The target is a hydrolase from Curtobacterium.

Target sequence: MLDLFGLRVPPHRSDELWGDSAFEHPPVAGVKNLDLVLFNETDHAWGAHVALMVPTGLLHLSAEVGRPTLWQWSDFSLRTRYRTVIGAVRIVR

Starting binder sequence: SKMIERIERLMKNPPTPEELLENPPKPFRMLLKVYKGEAEFDEDEPFTDDDLIEAAQIALIVLEDAAGGDEEGLEKYFKALAEELQ

The predicted pose of the binder on its target:
Amino acid sequence: MLDLFGLRVPPHRSDELWGDSAFEHPPVAGVKNLDLVLFNETDHAWGAHVALMVPTGLLHLSAEVGRPTLWQWSDFSLRTRYRTVIGAVRIVR
Amino acid sequence: SKMIERIERLMKNPPTPEELLENPPKPFRMLLKVYKGEAEFDEDEPFTDDDLIEAAQIALIVLEDAAGGDEEGLEKYFKALAEELQ
Repeated sequence: MLDLFGLRVPPHRSDELWGDSAFEHPPVAGVKNLDLVLFNETDHAWGAHVALMVPTGLLHLSAEVGRPTLWQWSDFSLRTRYRTVIGAVRIVR
Repeated sequence: SKMIERIERLMKNPPTPEELLENPPKPFRMLLKVYKGEAEFDEDEPFTDDDLIEAAQIALIVLEDAAGGDEEGLEKYFKALAEELQ
């Protein structure tokens, strides 16, 4: 369970993060380095997996690999767990 | 909320490059390795999703304050920090 949307982040905090002015939600086509990208099996943000956009791919803690790893977009889309891109999150200055 | 308050404190008082060089968090060190072009990471660098999110937030705040918020500035800044850590 991802901490941003998991057991250590209460559901109402997840709603705050999605709707709060402290975060922007750019379109996936406009994602920039250091944006967070959320993946899930469905279009629900609860329990979404978090990855960090960097120049060479998406850095994340992979349960499948068992360690931090760098994946490409296609590595996520090939797996049912991550087939839905919920969206991106950017800290507003 | 506590998470939003933490983010606001980081935005108002981001760590300096000296503070990051003195005791960089493990996920921040991973991020620097990525900017050096590394694609595989040491199994001895464990961290949680919270640590990754926090490191990304610190990096973004420092980027906007120190590097002017563009891709070239970001790369130059992180490469300089990675050189100092070696």

All structures and binding outcomes here are computed predictions, untested by experiment.

## Design 1: E43S+F78S

The binder's loop residue E43 forms a salt bridge with target R67, while F78, in helix 5, has no lasting contact with the target. With serine at both positions, the design is predicted to bind worse than the start. It cannot be placed reliably on the target, so its contacts are unknown. Losing the charge pair is a plausible cause, though removing a large aromatic side chain may also loosen the binder's fold.

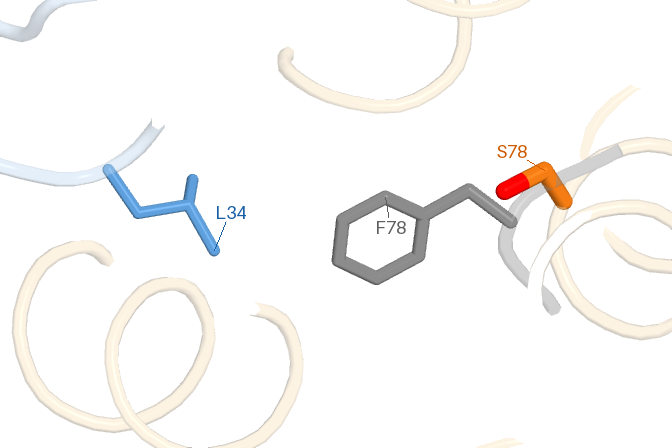
F78S near target L34, overlaid on the earlier pose, with the old side chain gray, the new one orange and target residues blue. Dashes in these pictures mark polar contacts in a single prediction; the discussion ignores those that don't recur across predictions.

## Design 2: I53W+A56V+E64Q

These swaps lie in binder helix 4, where I53 rests on target L36, A56 meets target L52, and E64 grazes target R93. The result is inferior to the start by the score, and its placement is uncertain. Tryptophan and valine keep the surface hydrophobic, but their added bulk may hold the helix away from the target's strands.

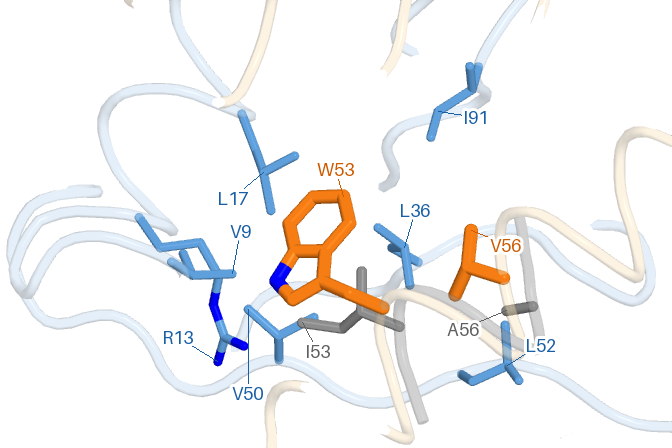
I53W+A56V with target residues including L17, L36, V50 and L52.

## Design 3: D49E+E64P

Binder D49 and E64 make only glancing contact, with target L61 and R93 respectively. Predicted binding is worse than for the starting design, and no dependable arrangement emerges. Proline is the likelier culprit, since it lacks the backbone NH that a helix uses for hydrogen bonding, but the two swaps are not tested separately.

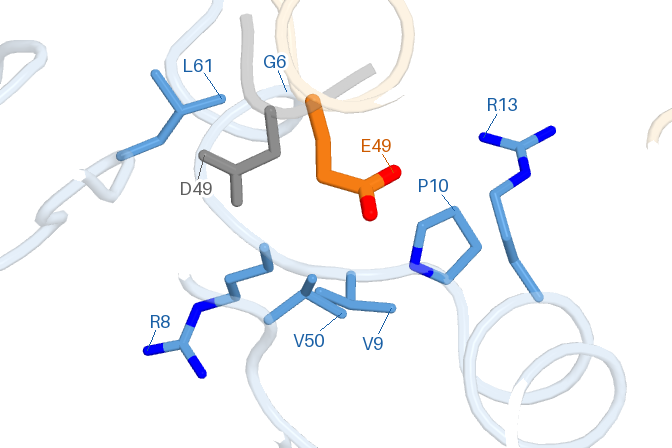
D49E with target residues including R8, R13, V50 and L61.

## Design 4: M11E+L60F

M11, in binder helix 1, brushes target V92, and binder L60 lies against target L34 and I91. By the score, this pair of swaps is inferior to the start. The new contacts are unresolved. A rigid ring may fit poorly where leucine sat, or the charge at position 11 may be unwelcome beside a nonpolar residue.

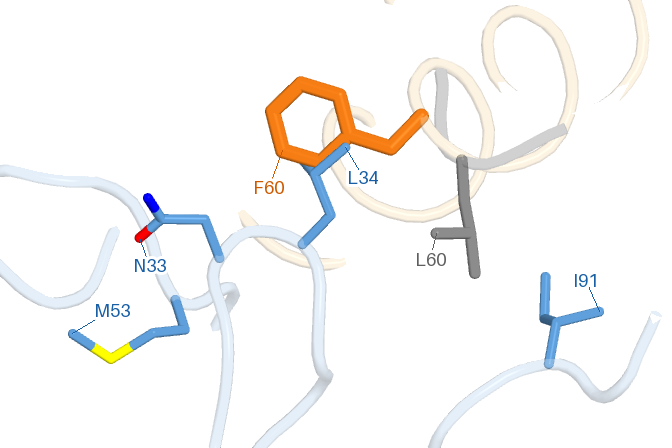
L60F overlaid on the earlier pose, beside target N33, L34, M53 and I91.

## Design 5: T48V+I53E

The binder's loop residue T48 just reaches target L61, while I53 makes a hydrophobic contact with target L36. The variant is predicted to bind worse than the start and has no well-defined position on the target. Burying glutamate against leucine would strip water from a charge without offering it a partner, which could explain the loss.

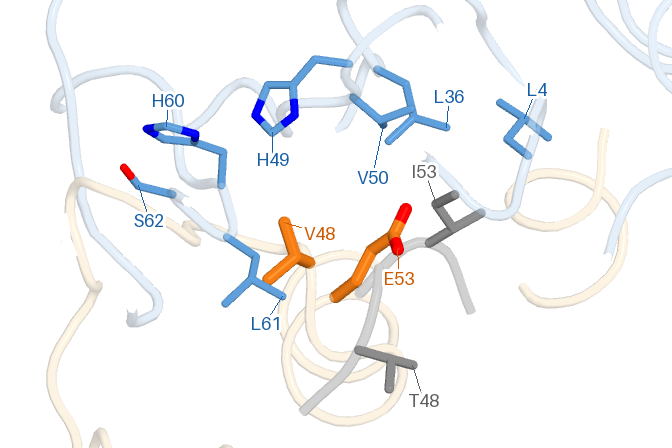
T48V+I53E overlaid on the earlier pose, near target L36, V50, H60 and L61.

## Design 6: D49Y+A56L+E64P

Of these binder residues, A56 sits against target L52, whereas D49 and E64 only skim target L61 and R93. The combination is inferior to the start by the score, with no trustworthy model of its contacts. A second loss with a larger residue at 56 suggests limited room there, although the helical proline or the tyrosine could also be responsible.

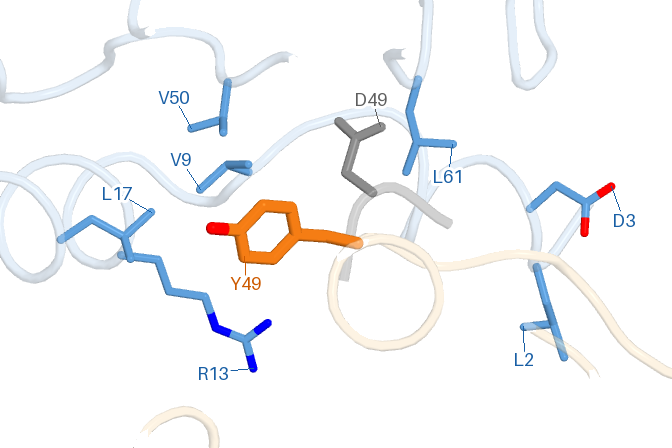
D49Y with target residues including R13, L17, V50 and L61.

## Design 7: L52F+L60V+E64S

Binder L52 contacts target L59, binder L60 covers target L34 and I91, and binder E64 lightly touches target R93. Together the swaps make predicted binding worse than at the start. The complex is too uncertain to show whether the larger side chain at 52, the smaller one at 60 or the lost charge at 64 matters.

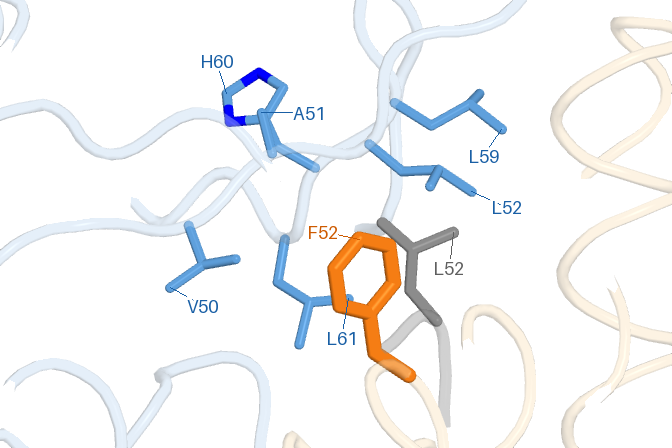
L52F with target residues including V50, L52, L59 and L61.

## Design 8: E64A+E75R

These two binder glutamates are marginal contacts, E64 with target R93 and E75 with target P55. Replacing them gives a design inferior to the start by the score, without a settled placement. The swaps make the binder more positive, which might be unfavorable near target R93.

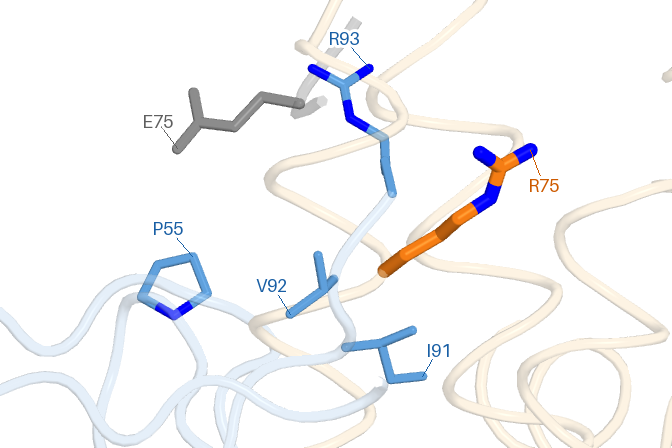
E75R overlaid on the earlier pose, with target P55, I91, V92 and R93.

## Design 9: E45R+A59L

Binder E45 grazes target P68 from a loop, and A59 presents its methyl group to target L34 from helix 4. This design is predicted to bind worse than the start. Its contacts cannot be read reliably, but leucine may overfill a space suited to alanine. The charge reversal could contribute too.

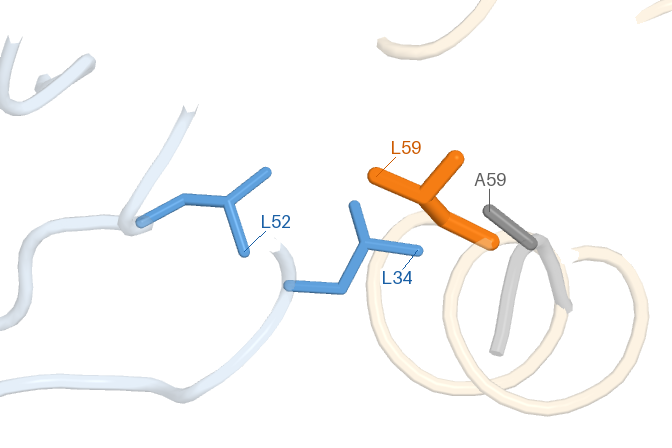
A59L overlaid on the earlier pose, next to target L34 and L52.

## Design 10: I7V+L52W+L63F

On the binder, I7 touches target F23 and I91, L52 leans on target L59, and L63 has no consistent target partner. The variant proves inferior to the start by the score, and its orientation is unclear. Both aromatic swaps at 52 now belong to losing designs, hinting that a ring is too bulky there, though neither is tested alone.

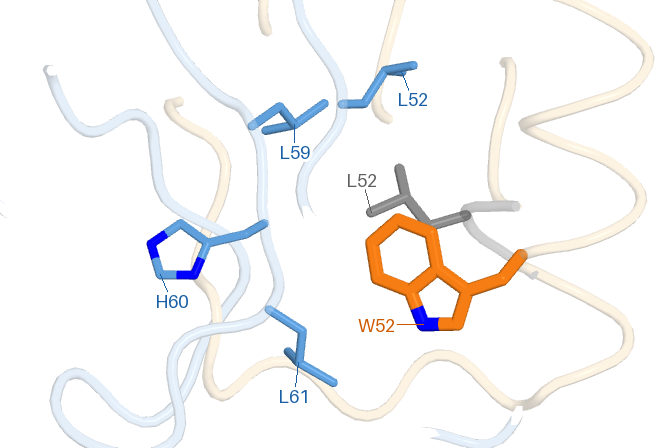
L52W overlaid on the earlier pose, beside target L52, L59, H60 and L61.

## Design 11: V34I+E45D

V34, in binder helix 3, meets target V54, and binder E45 is at the fringe of target P68. One swap adds a methylene group and the other removes one. Predicted binding is worse than for the start, and no reliable contacts are available to explain why. A close fit between the two valines is one possibility.

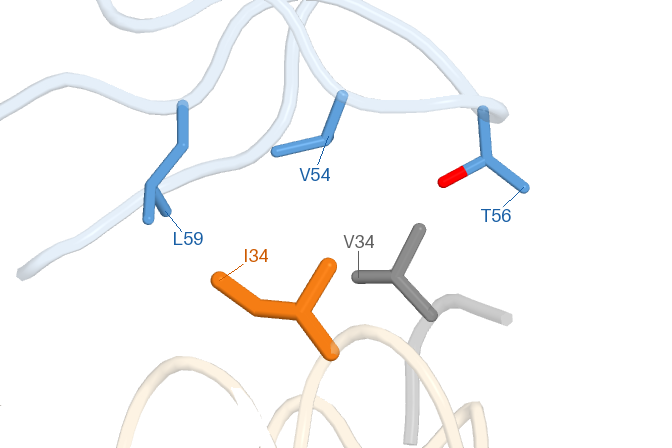
V34I with target V54, T56 and L59.

## Design 12: I4Y+M11D+V34L

Binder I4 lies against target D20, M11 brushes target V92, and V34 contacts target V54. The design is inferior to the start by the score and cannot be positioned with confidence. It repeats two features of earlier losses, an acid at 11 and a larger residue at 34. Either might be costly, as might the tyrosine.

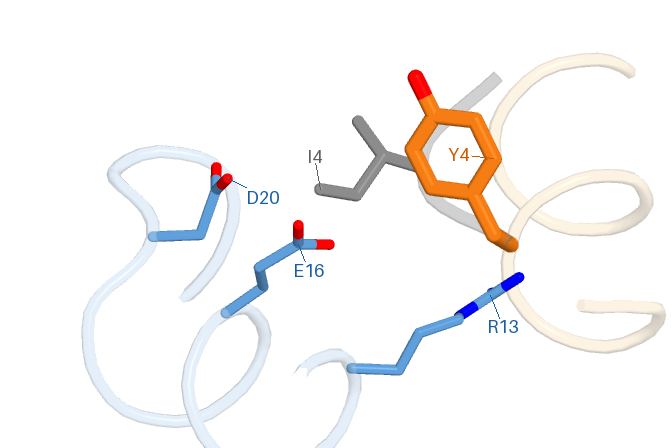
I4Y overlaid on the earlier pose, near target R13, E16 and D20.

## Design 13: I53V+A66K

The start is still the best design so far. In its helix 4, I53 rests on target L36 and A66 has no persistent target contact. With these swaps the binder is predicted to bind better, and both are carried forward.

V53 lightly touches target L17, L36 and I91, while K66 finds no regular partner. Elsewhere, binder F41 gains a contact with target P68 and binder L52 with target V50, while binder L31 loses target L34. A smaller residue at 53 that is still nonpolar may let its neighbors settle closer, which would fit the losses with tryptophan and glutamate. An indirect effect of the lysine remains possible.

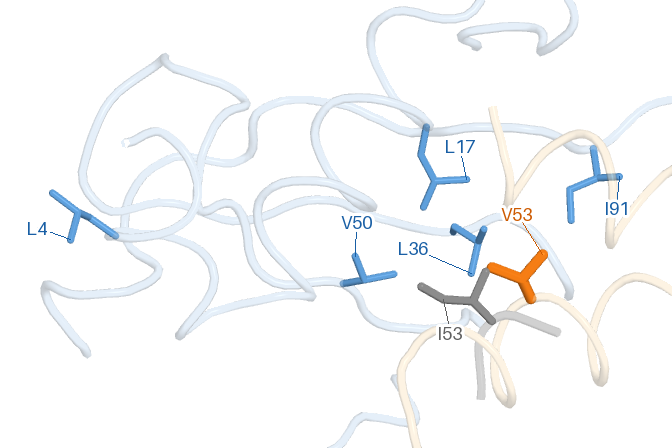
I53V among target L4, L17, L36, V50 and I91.

## Design 14: M3Y+I4R+E75D

In the best design so far, binder M3 contacts target R13 and L17, I4 meets target D20, and E75 now rests against target P55. The new design is far superior by the score, and all three swaps are kept.

The binder shifts on the target. Y3 lies against target L17, D20 and F23, while R4 contacts target A22 and hydrogen-bonds to the backbone of target V92. D75 has no stable contact. Binder S1 moves its hydrogen bond from target E16 to D20, and binder F47 and V53 gain target H60 and F23 respectively. In exchange, binder I7 loses target F23 and M11 loses target R93.

The broad tyrosine ring suits a leucine and phenylalanine patch, and arginine has the reach to donate a hydrogen bond to a backbone carbonyl. Together they plausibly anchor helix 1 better, although no single swap can be credited.

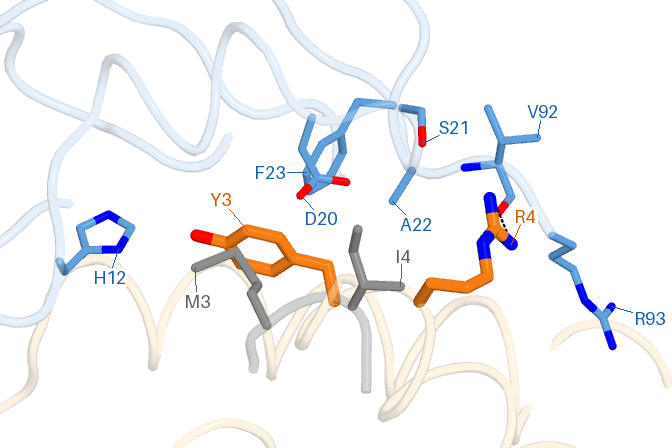
M3Y+I4R with target D20, A22, F23 and V92, the old binder overlaid on the new pose.

## Design 15: F47L+D49M+E64A

In design 14, binder F47 spans target H60, L61 and P68, D49 contacts target V50, and E64 forms a salt bridge with target R93. Against that design, the variant is predicted to bind far worse, with no dependable placement. Giving up a broad aromatic contact and a charge pair at once is a likely reason, while the methionine's part is unknown.

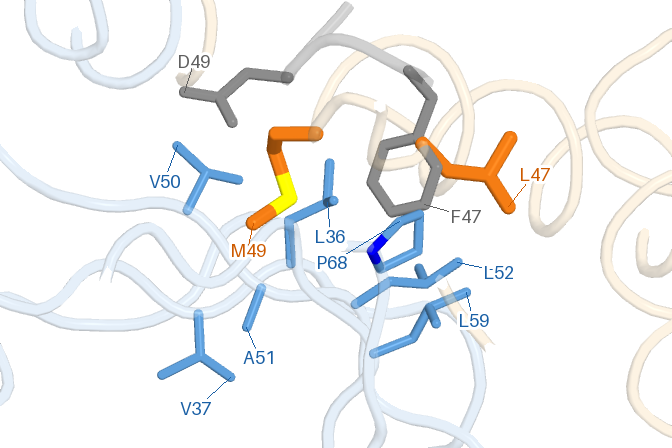
F47L+D49M overlaid on the earlier pose, with target residues including V50, L59 and P68.

## Design 16: Y3P+R4A

Design 14 remains the best design so far, with Y3 on target L17, D20 and F23, and R4 engaging target A22 and the V92 backbone. By the score, the variant is far inferior.

Neither P3 nor A4 keeps a steady hold on the target. Binder S1 loses its hydrogen bond to target D20, and binder F47 and L52 lose target H60 and A51. New contacts from binder M11 to target R93 and from binder V34 to target L59 apparently do not compensate. This supports an anchoring role for the pair at 3 and 4, whose replacements are probably too short to reach.

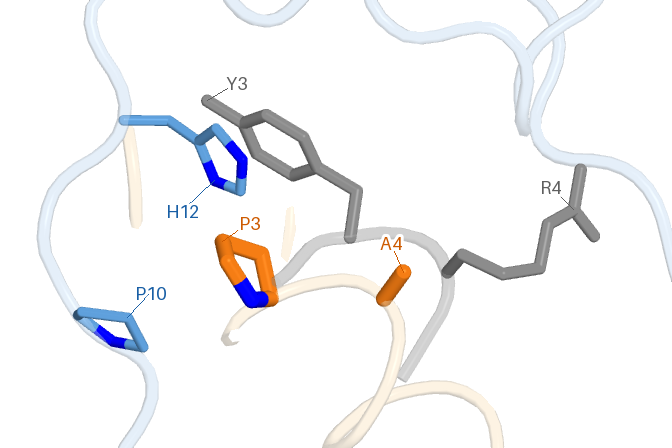
Y3P+R4A with target P10 and H12, the old binder overlaid on the new pose.

## Design 17: L60V+F78L

Binder L60 sits against target L34 and I91, and F78 has no sustained target contact. Both swaps reduce size while staying hydrophobic. The design is predicted to bind far better than design 14, and both are kept.

V60 retains both partners, and L78 just reaches target L34. Binder V34, Y35 and I61 gain target L59, V54 and I91 respectively. The hydrogen bond from R4 to target V92 disappears, as do the contacts of F41 with target T69 and F47 with target H60. Less bulk may let helices 3 and 4 seat more closely. L60V also appears in the losing design 7, so its value may depend on the surrounding residues, or the gain may come from F78L.

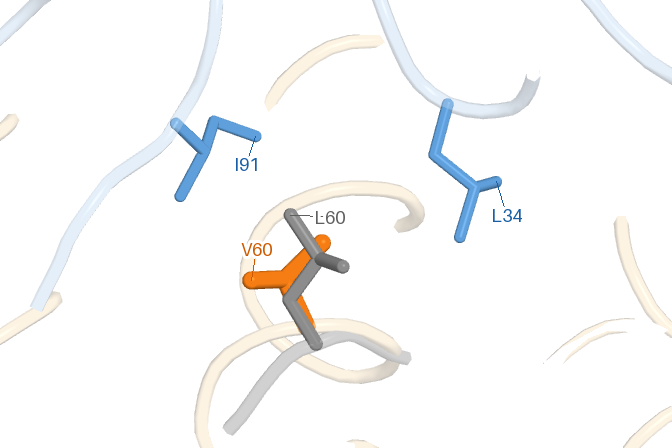
L60V beside target L34 and I91.

## What the target favors

The best design overall is design 17, which carries M3Y+I4R+I53V+L60V+A66K+E75D+F78L and is predicted to bind far better than the start.

Final binder sequence: SKYRERIERLMKNPPTPEELLENPPKPFRMLLKVYKGEAEFDEDEPFTDDDLVEAAQIAVIVLEDKAGGDEEGLDKYLKALAEELQ

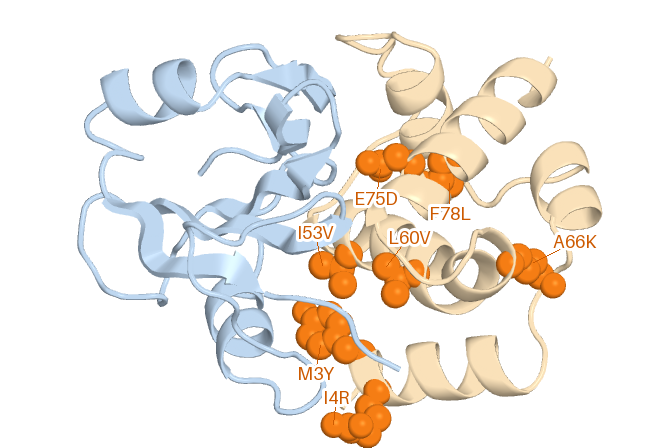
The final complex, with the target pale blue, the binder pale orange and the side chains that differ from the start as orange spheres.

The predictions favor modestly sized aliphatic side chains against the target's hydrophobic surface. Binder L52 covers target L52 and L59, V53 meets target L17 and L36, and V60 meets target L34 and I91, with binder L31 and L74 also on target L34. Binder M30 and V34 extend this surface over target V54, L59 and P68.

Aromatic residues are favored around that center: binder Y3 on target L17, D20 and F23, Y35 on target V54 and P55, and F41 and F47 around target P68. Beside Y3, the long R4 reaches target A22. Polar contacts complete the modelled interface. Binder S1 hydrogen-bonds to target D20, A39 to the target L70 backbone, E40 to target T69, and E71 and D75 to target N33, while binder D65 forms a salt bridge with target R93.

The predictions disfavor designs with extra bulk at binder positions 34, 52, 53, 56, 59 or 60, acids at 11 or 53, or proline in helix 4. Designs that replace E64, E43 or F47, or shorten Y3 and R4, also fare poorly. Because every swap is tested alongside others, these are tendencies, and they point toward a compact nonpolar center flanked by aromatic and polar anchors.